The target was methylated-DNA--[protein]-cysteine S-methyltransferase from Planctomycetaceae, a member of a family that repairs alkylated DNA. The site spanned several helices and neighbouring loops, mixing small nonpolar residues with aromatic and charged ones. All structures and binding effects described here were predicted by computation, not measured in a laboratory.

Target sequence: MKLTTPRNLCSFETELGWMLLAGTDRQVLYLSIGNRSAEHAEQRWHESGLFEADASPVDSDWYPEARELLTAYAAGEVVELDKIVCNLPGRTPFQRDVLQLVQRIPRGEVLTYGEVAKRVGRPGAARAVGATMASNTIPLIIPCHRVVGANGRLTGFSAPRGIDMKRQLLDLEQTPTPVLF

Starting binder, a 68-residue minibinder: DDDDEEDFKKALELLAKIGKKMIDKYKEKYGGKKPSKEKVLEFFKSRAGYYDDEVYDAILEAAKKVLQ

Predicted starting complex, target first:
Amino acid sequence: MKLTTPRNLCSFETELGWMLLAGTDRQVLYLSIGNRSAEHAEQRWHESGLFEADASPVDSDWYPEARELLTAYAAGEVVELDKIVCNLPGRTPFQRDVLQLVQRIPRGEVLTYGEVAKRVGRPGAARAVGATMASNTIPLIIPCHRVVGANGRLTGFSAPRGIDMKRQLLDLEQTPTPVLF
Amino acid sequence: DDDDEEDFKKALELLAKIGKKMIDKYKEKYGGKKPSKEKVLEFFKSRAGYYDDEVYDAILEAAKKVLQ
């Protein structure tokens, strides 16, 4: 499978850590968040495995409207990220339908994996939705954190080891935590 | 149904391909050194960003294939 290689990348600092936004012609291919520094963001870019080794994207503010929206979102402002244009190469029709539907989930709302599956016309495909979310290369803009399990993890406020970015993002959007101990 | 299982299989195959490429890129950067088993598992877990047991188990199965 041949992955589309972005021509541009941009690193910038936000309240959610450093972000790296990569793409071509105002179409986003990749976003990473929660990086400790620009160097850490670039390290994760090189380690991602998503793009050809001989790629040499230009470091530039290539999509300033997206950067401004992402910065505002990270600061807790109520902004819409669904206007940011994404490119989803190498996706099956099902995977593309899922990612596009998820991009339209409004801030502060969630859907279950089963509800996403139902809305794309595949009511038995909750597991395939979950695996599709796991491969999402453009978090926040395609808000995979807004897709949750029907039963949820009963470990509520007990954090798993490391950073619980999904819970942090849902809290930022003021979505109630569904389960407490 | 068979279409649901095929879509699940295709989504897992994509995730496993990404993981294998991550390993190859790590080796390229660090002189042929393989990432630790823990770093590979962390990669797969962090990409899920959630705690649905059914999907989590499937992601771990994809990680086991990559770690072979």

In the starting design, the first baseline, acidic residues early in helix 1 paired with target Arg122 and Arg127. Binder Phe8 lay across target Arg127, Ala128 and Ala131, while the loop before helix 3 approached target Tyr113.

The first variant combined Asp3 to Glu, Phe8 to Ile and Asp53 to Gln, and ranked far worse. No reliable pose emerged, so the new contacts were unknown. Removing the ring at position 8, or the salt bridge from Asp53 to target Arg153, may have contributed.

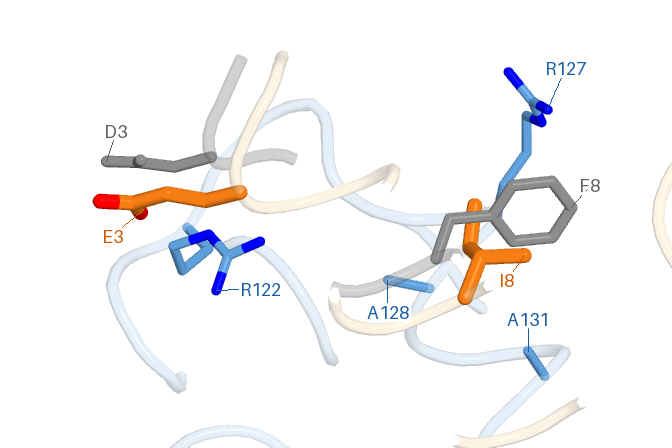
Phe8 to Ile and Asp3 to Glu near target Arg122, Arg127 and Ala131, with old side chains gray, new ones orange and target residues blue. Throughout, dashed lines are the polar contacts of just the one model drawn; the text goes by what most predictions agree on, which may be fewer bonds.

Leu14 to Phe, Ala48 to Ser and Tyr51 to Pro together far outperformed the baseline in silico and were carried forward. In helix 1, leucine had touched target Met1 and Arg91; the broader ring also reached Leu3, Gly90 and Ser135, plausibly filling that surface better. Ser48 remained peripheral, and Pro51 gave up contact with target Arg153. The pose shifted, and binder Asp52 gained a hydrogen bond to target Tyr113.

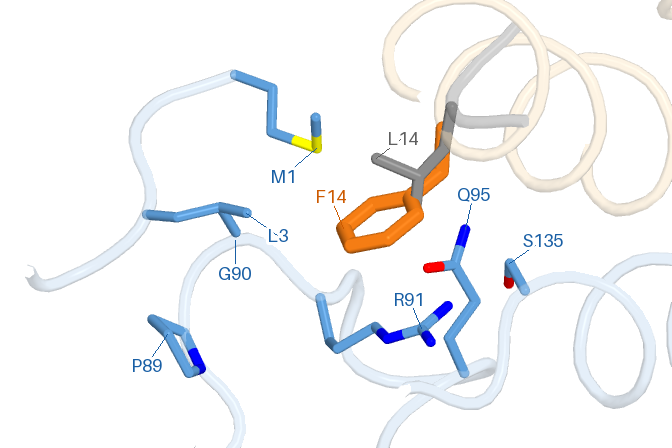
Leu14 to Phe beside target Met1, Leu3, Gly90, Arg91 and Ser135.

A variant with Asp3 to Tyr, Gly49 to Val and Ala58 to His ranked far worse. Val49 in the loop met target Met165, but His58 in helix 3 lost alanine's contact with target Ala131, perhaps through bulk. Binder Asp4 also lost its salt bridge to target Arg122.

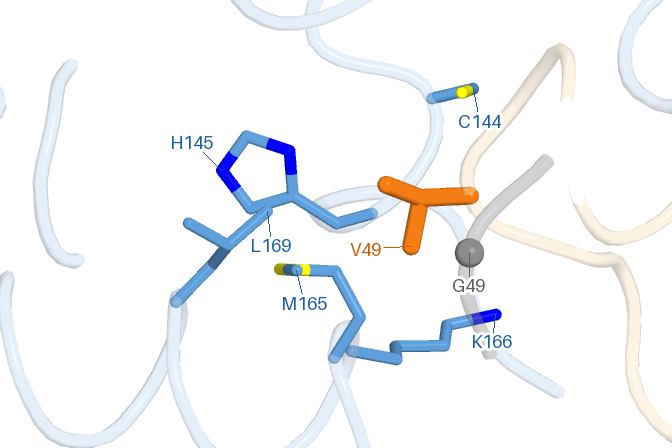
Gly49 to Val near target Met165 and Lys166, with the old binder overlaid on the new pose.

Leu15 to Phe, Lys21 to Leu and Pro51 to Lys underperformed by a wide margin in silico. Phe15 still met target Ala134 and Ser135, Leu21 added target Leu50, and Lys51 stayed unengaged. The losses lay elsewhere: binder Phe14 left target Met1, and binder Arg47 lost its hydrogen bond to the target's Asn136 backbone.

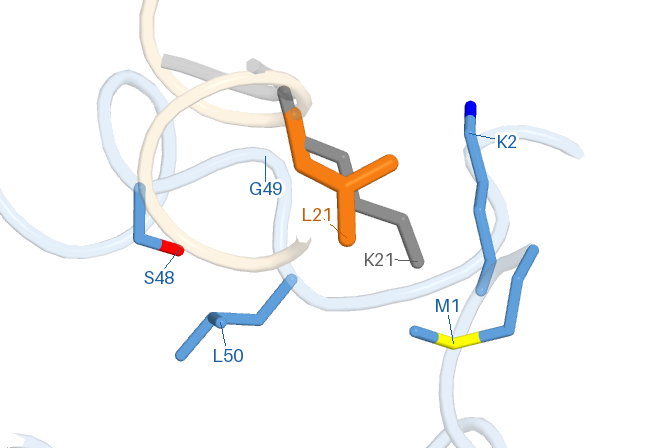
Lys21 to Leu beside target Gly49 and Leu50.

With Asp7 to Pro, Phe8 to Tyr and Leu15 to Ile, the design ranked far worse. Tyr8 kept the same neighbours, while Ile15 traded target Ala134 for Ala131. Pro7 could not form aspartate's salt bridge to target Arg122 and, lacking a backbone NH, may have disturbed helix 1.

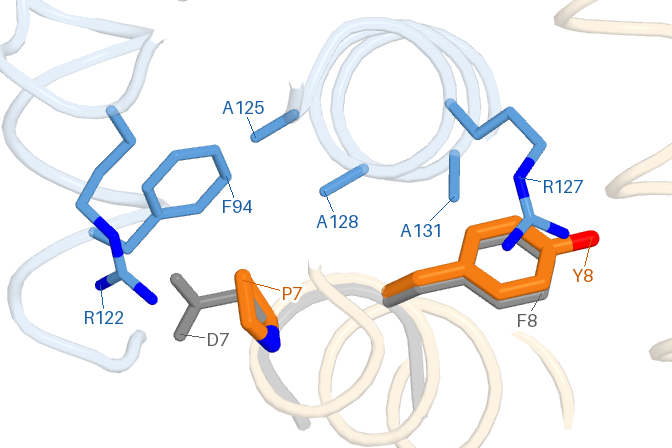
Phe8 to Tyr and Asp7 to Pro near target Phe94, Arg122 and Arg127.

Asp3 to Gln, Lys25 to Arg and Val55 to Ser ranked worse. Arg25 gained hydrogen bonds to the target backbone at His46 and Phe51. In helix 3, however, Ser55 exchanged valine's packing against target Tyr113, Gly130 and Ala134 for a hydrogen bond to Tyr113, possibly a poor trade on a largely nonpolar patch.

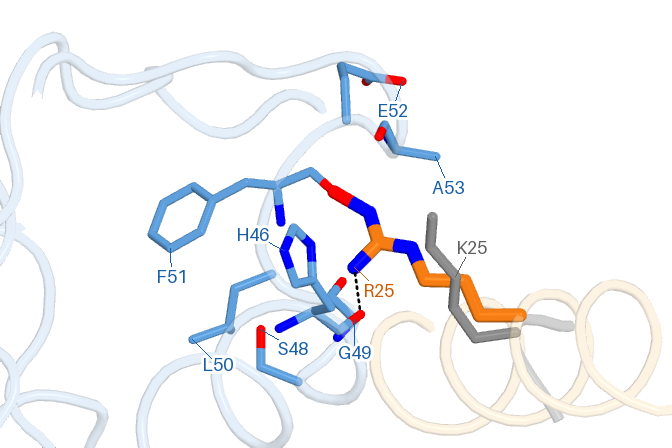
Lys25 to Arg near target His46, Gly49 and Phe51.

Ala11 to His, Ile18 to Thr and Phe43 to Trp greatly underperformed in silico. His11 still faced target Ala131, where a ring may have lacked room. Thr18 lost isoleucine's contacts with target Leu50 and Ser135. Although Trp43 hydrogen-bonded to the target's Glu47 backbone, the pose shifted and binder Asp4 lost its salt bridge to target Arg122.

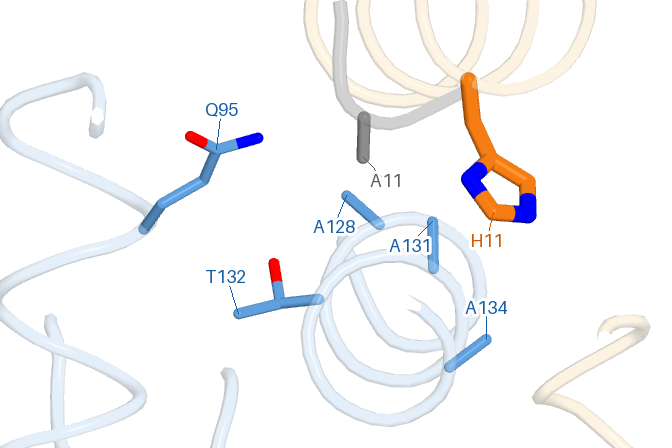
Ala11 to His facing target Ala128, Ala131 and Thr132.

The variant carrying Arg47 to Lys, Gly49 to Tyr and Asp52 to Val ranked far worse. Asp52 had hydrogen-bonded to target Tyr113 and the Gly149 backbone and formed a salt bridge with target Lys166. Valine could do none of this and merely rested against target Thr155. Lys47 also lost the hydrogen bond to target Asn136, and Tyr49's new contacts with target Pro139 and Cys144 apparently did not compensate.

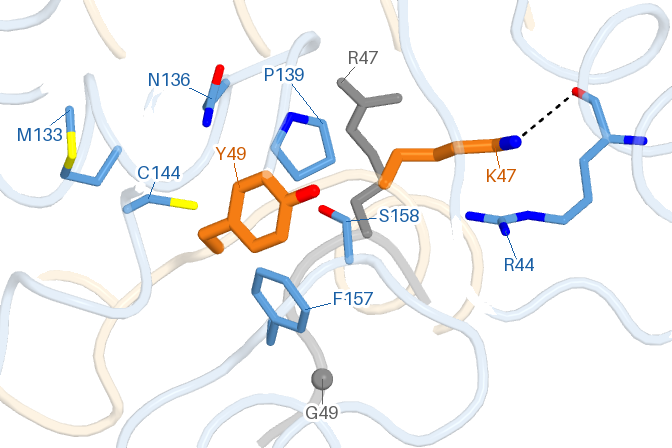
Gly49 to Tyr and Arg47 to Lys near target Asn136, Pro139 and Cys144, with the old binder overlaid on the new pose.

Asp3 to Tyr, Lys10 to Leu and Ser46 to Gln underperformed the baseline in silico. Leu10 preserved lysine's contacts with target Thr92 and Gln95, and Gln46 stayed marginal. Tyr3 lost the backbone hydrogen bond to target Arg122, and binder Asp4 its salt bridge, suggesting a loosened helix tip.

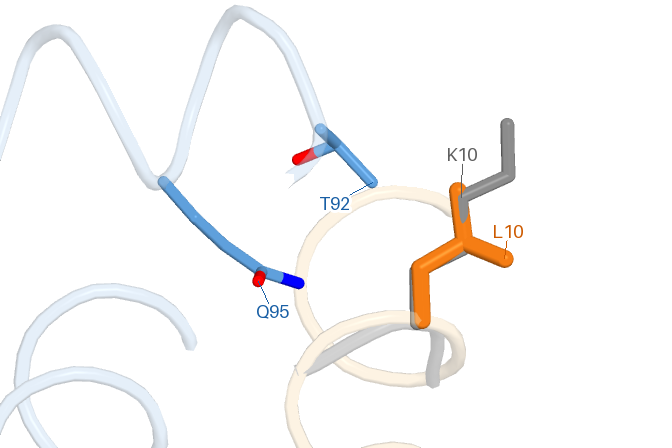
Lys10 to Leu beside target Thr92 and Gln95.

Leu12 to Asn, Phe14 to Tyr and Lys21 to Leu ranked about level with the baseline, which stayed. Tyr14 kept most of the ring's contacts and added a hydrogen bond to the target's Pro89 backbone, so either ring seemed acceptable. Asn12 only grazed the target, and Leu21 added target Lys2 and Leu50.

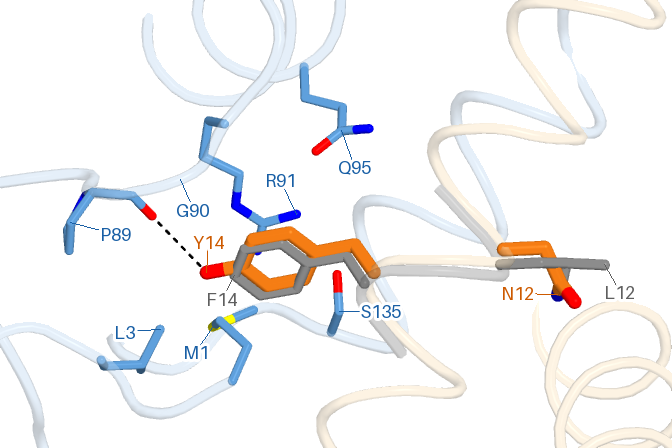
Phe14 to Tyr and Leu12 to Asn, with target Pro89, Gly90, Arg91 and Ser135.

Lys10 to Glu, Lys39 to Glu and Leu41 to Ile ranked better and formed the new baseline. The contacts did not explain this: Glu10 met target Thr92 and Gln95 as lysine had, and both helix 2 positions stayed off the target. Added negative charge may have suited the arginine-rich site.

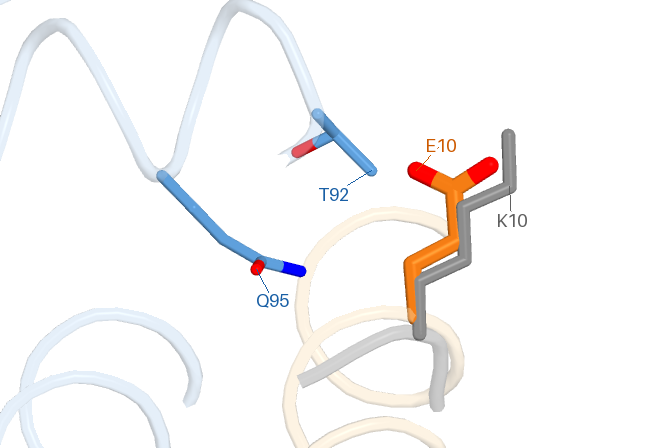
Lys10 to Glu beside target Thr92 and Gln95.

Phe8 to His, Lys25 to Gln and Ile59 to Tyr ranked far worse. The smaller, more polar His8 no longer reached target Ala131, Gln25 lost target Glu47 and Gly49, and Tyr59 remained marginal. The pose shifted and binder Lys29 lost its salt bridge to target Glu47, suggesting that helix 1 had loosened at both ends.

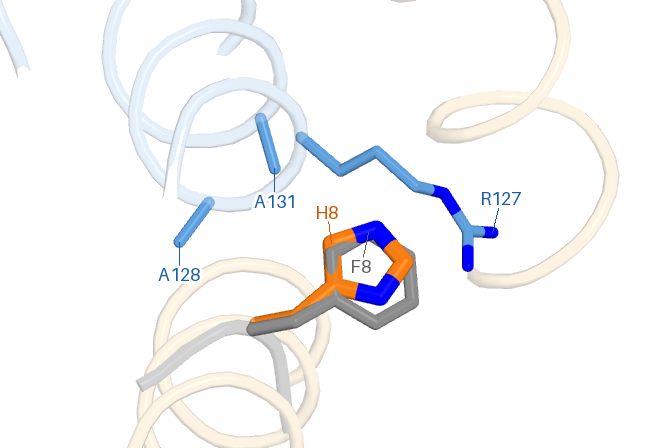
Phe8 to His near target Arg127, Ala128 and Ala131.

Phe8 to Trp, Glu10 to Gln and Ser48 to Asn neither outperformed nor underperformed in silico, and were not kept. Unlike histidine, tryptophan spanned target Arg127, Ala128 and Ala131, consistent with that patch suiting a large ring. Gln10 kept its contacts, and Asn48 added a hydrogen bond to the target's Ala134 backbone without evident net benefit.

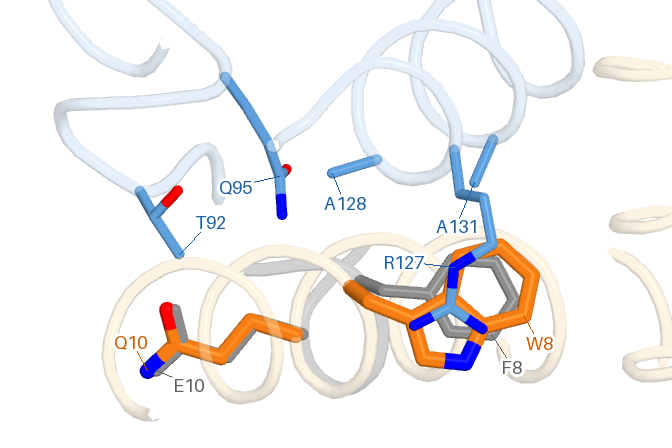
Phe8 to Trp and Glu10 to Gln near target Thr92, Gln95, Arg127 and Ala131.

Asp3 to Gly, Glu10 to Leu and Asp52 to Trp underperformed heavily in silico. Positions 3 and 10 retained their backbone hydrogen bonds, but Trp52 lost all lasting contact with the target. As with valine, losing the carboxylate that linked target Tyr113, Gly149 and Lys166 was the likeliest cause.

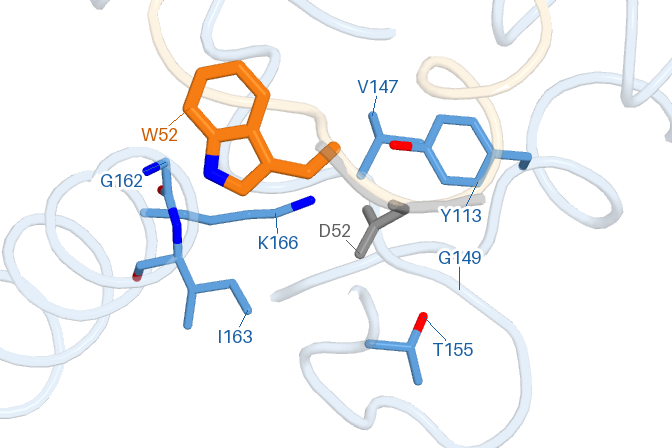
Asp52 to Trp near target Tyr113, Gly149 and Lys166.

Combining Phe8 to Leu, Glu54 to Phe and Ala58 to Gly gave a design that ranked far worse. Neither Leu8 nor Gly58 retained contact with target Ala131, Phe54 left target Tyr113, and the pose shifted. Glycine's flexibility may also have weakened helix 3.

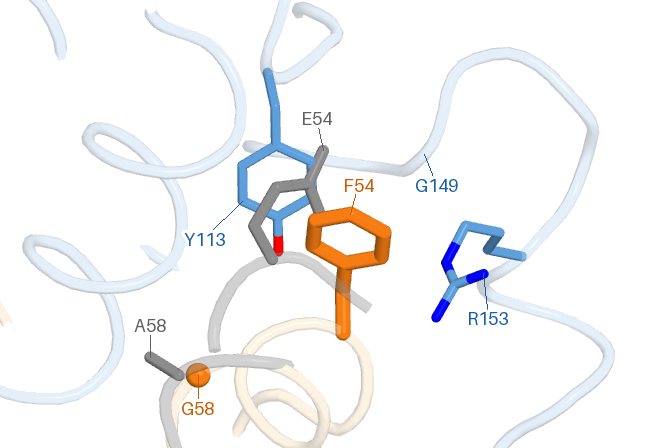
Glu54 to Phe and Ala58 to Gly, with target Tyr113, Gly149 and Arg153 and the old binder overlaid on the new pose.

Lys37 to Leu, Lys45 to Val and Ala58 to Pro outperformed the baseline in silico and were kept. The helix 2 positions stayed off the target, while Pro58 preserved contact with target Ala131. Binder Tyr50 gained contact with target Thr155 and a hydrogen bond to the Gly156 backbone, and binder Tyr56 met target Phe157. Proline may have repositioned this segment, though its effect was not isolated.

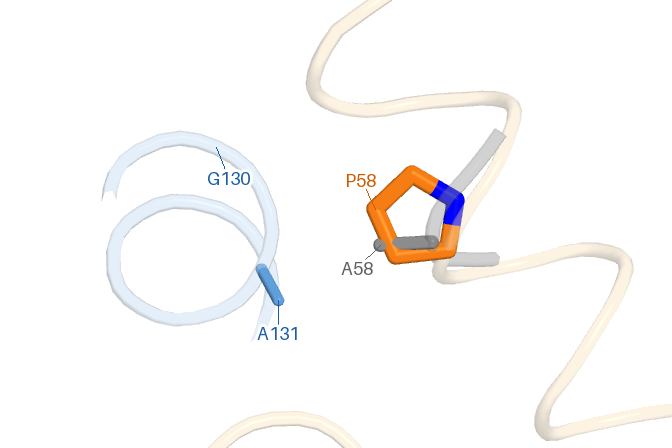
Ala58 to Pro beside target Gly130 and Ala131.

This variant was the best overall and ranked far better than the start, with a confidently predicted interface. It carried Phe14, Ser48 and Pro51, then Glu10, Glu39 and Ile41, and finally Leu37, Val45 and Pro58.

Final binder: DDDDEEDFKEALEFLAKIGKKMIDKYKEKYGGKKPSLEEVIEFFVSRSGYPDDEVYDPILEAAKKVLQ

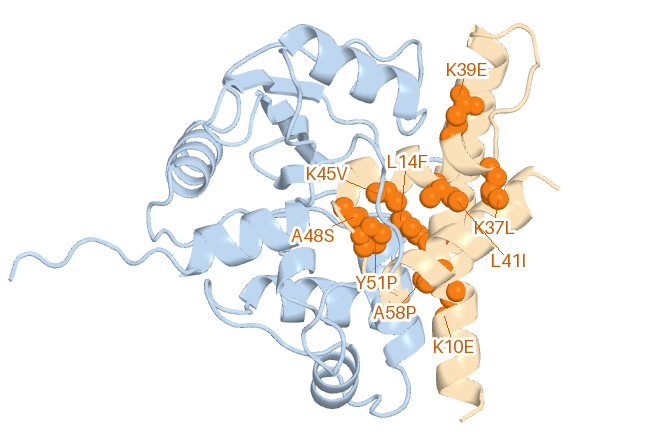
The final complex, with the target pale blue, the binder pale orange and side chains that differ from the start as orange spheres.

Because edits came in groups, each preference remained an inference. In helix 1, the predictions favored acidic residues facing target Arg122 and Arg127, Phe or Trp at position 8, and Phe or Tyr at 14 against target Gly90, Arg91 and Ser135. They also favored keeping Leu15 and Ile18 for nonpolar packing and Lys25 and Lys29 near target Glu47. Further along the binder, they favored Asp52 linking target Tyr113, Gly149 and Lys166, Tyr50 and Tyr56 against target Phe157, and compact nonpolar side chains at 11, 55 and 58 over the target's Gly130 to Ala134 surface.

The predictions argued against replacing Asp52 with a nonpolar residue, shrinking the ring at 8, placing histidine against target Ala131, enlarging binder Gly49, or disturbing the salt bridges to target Arg122.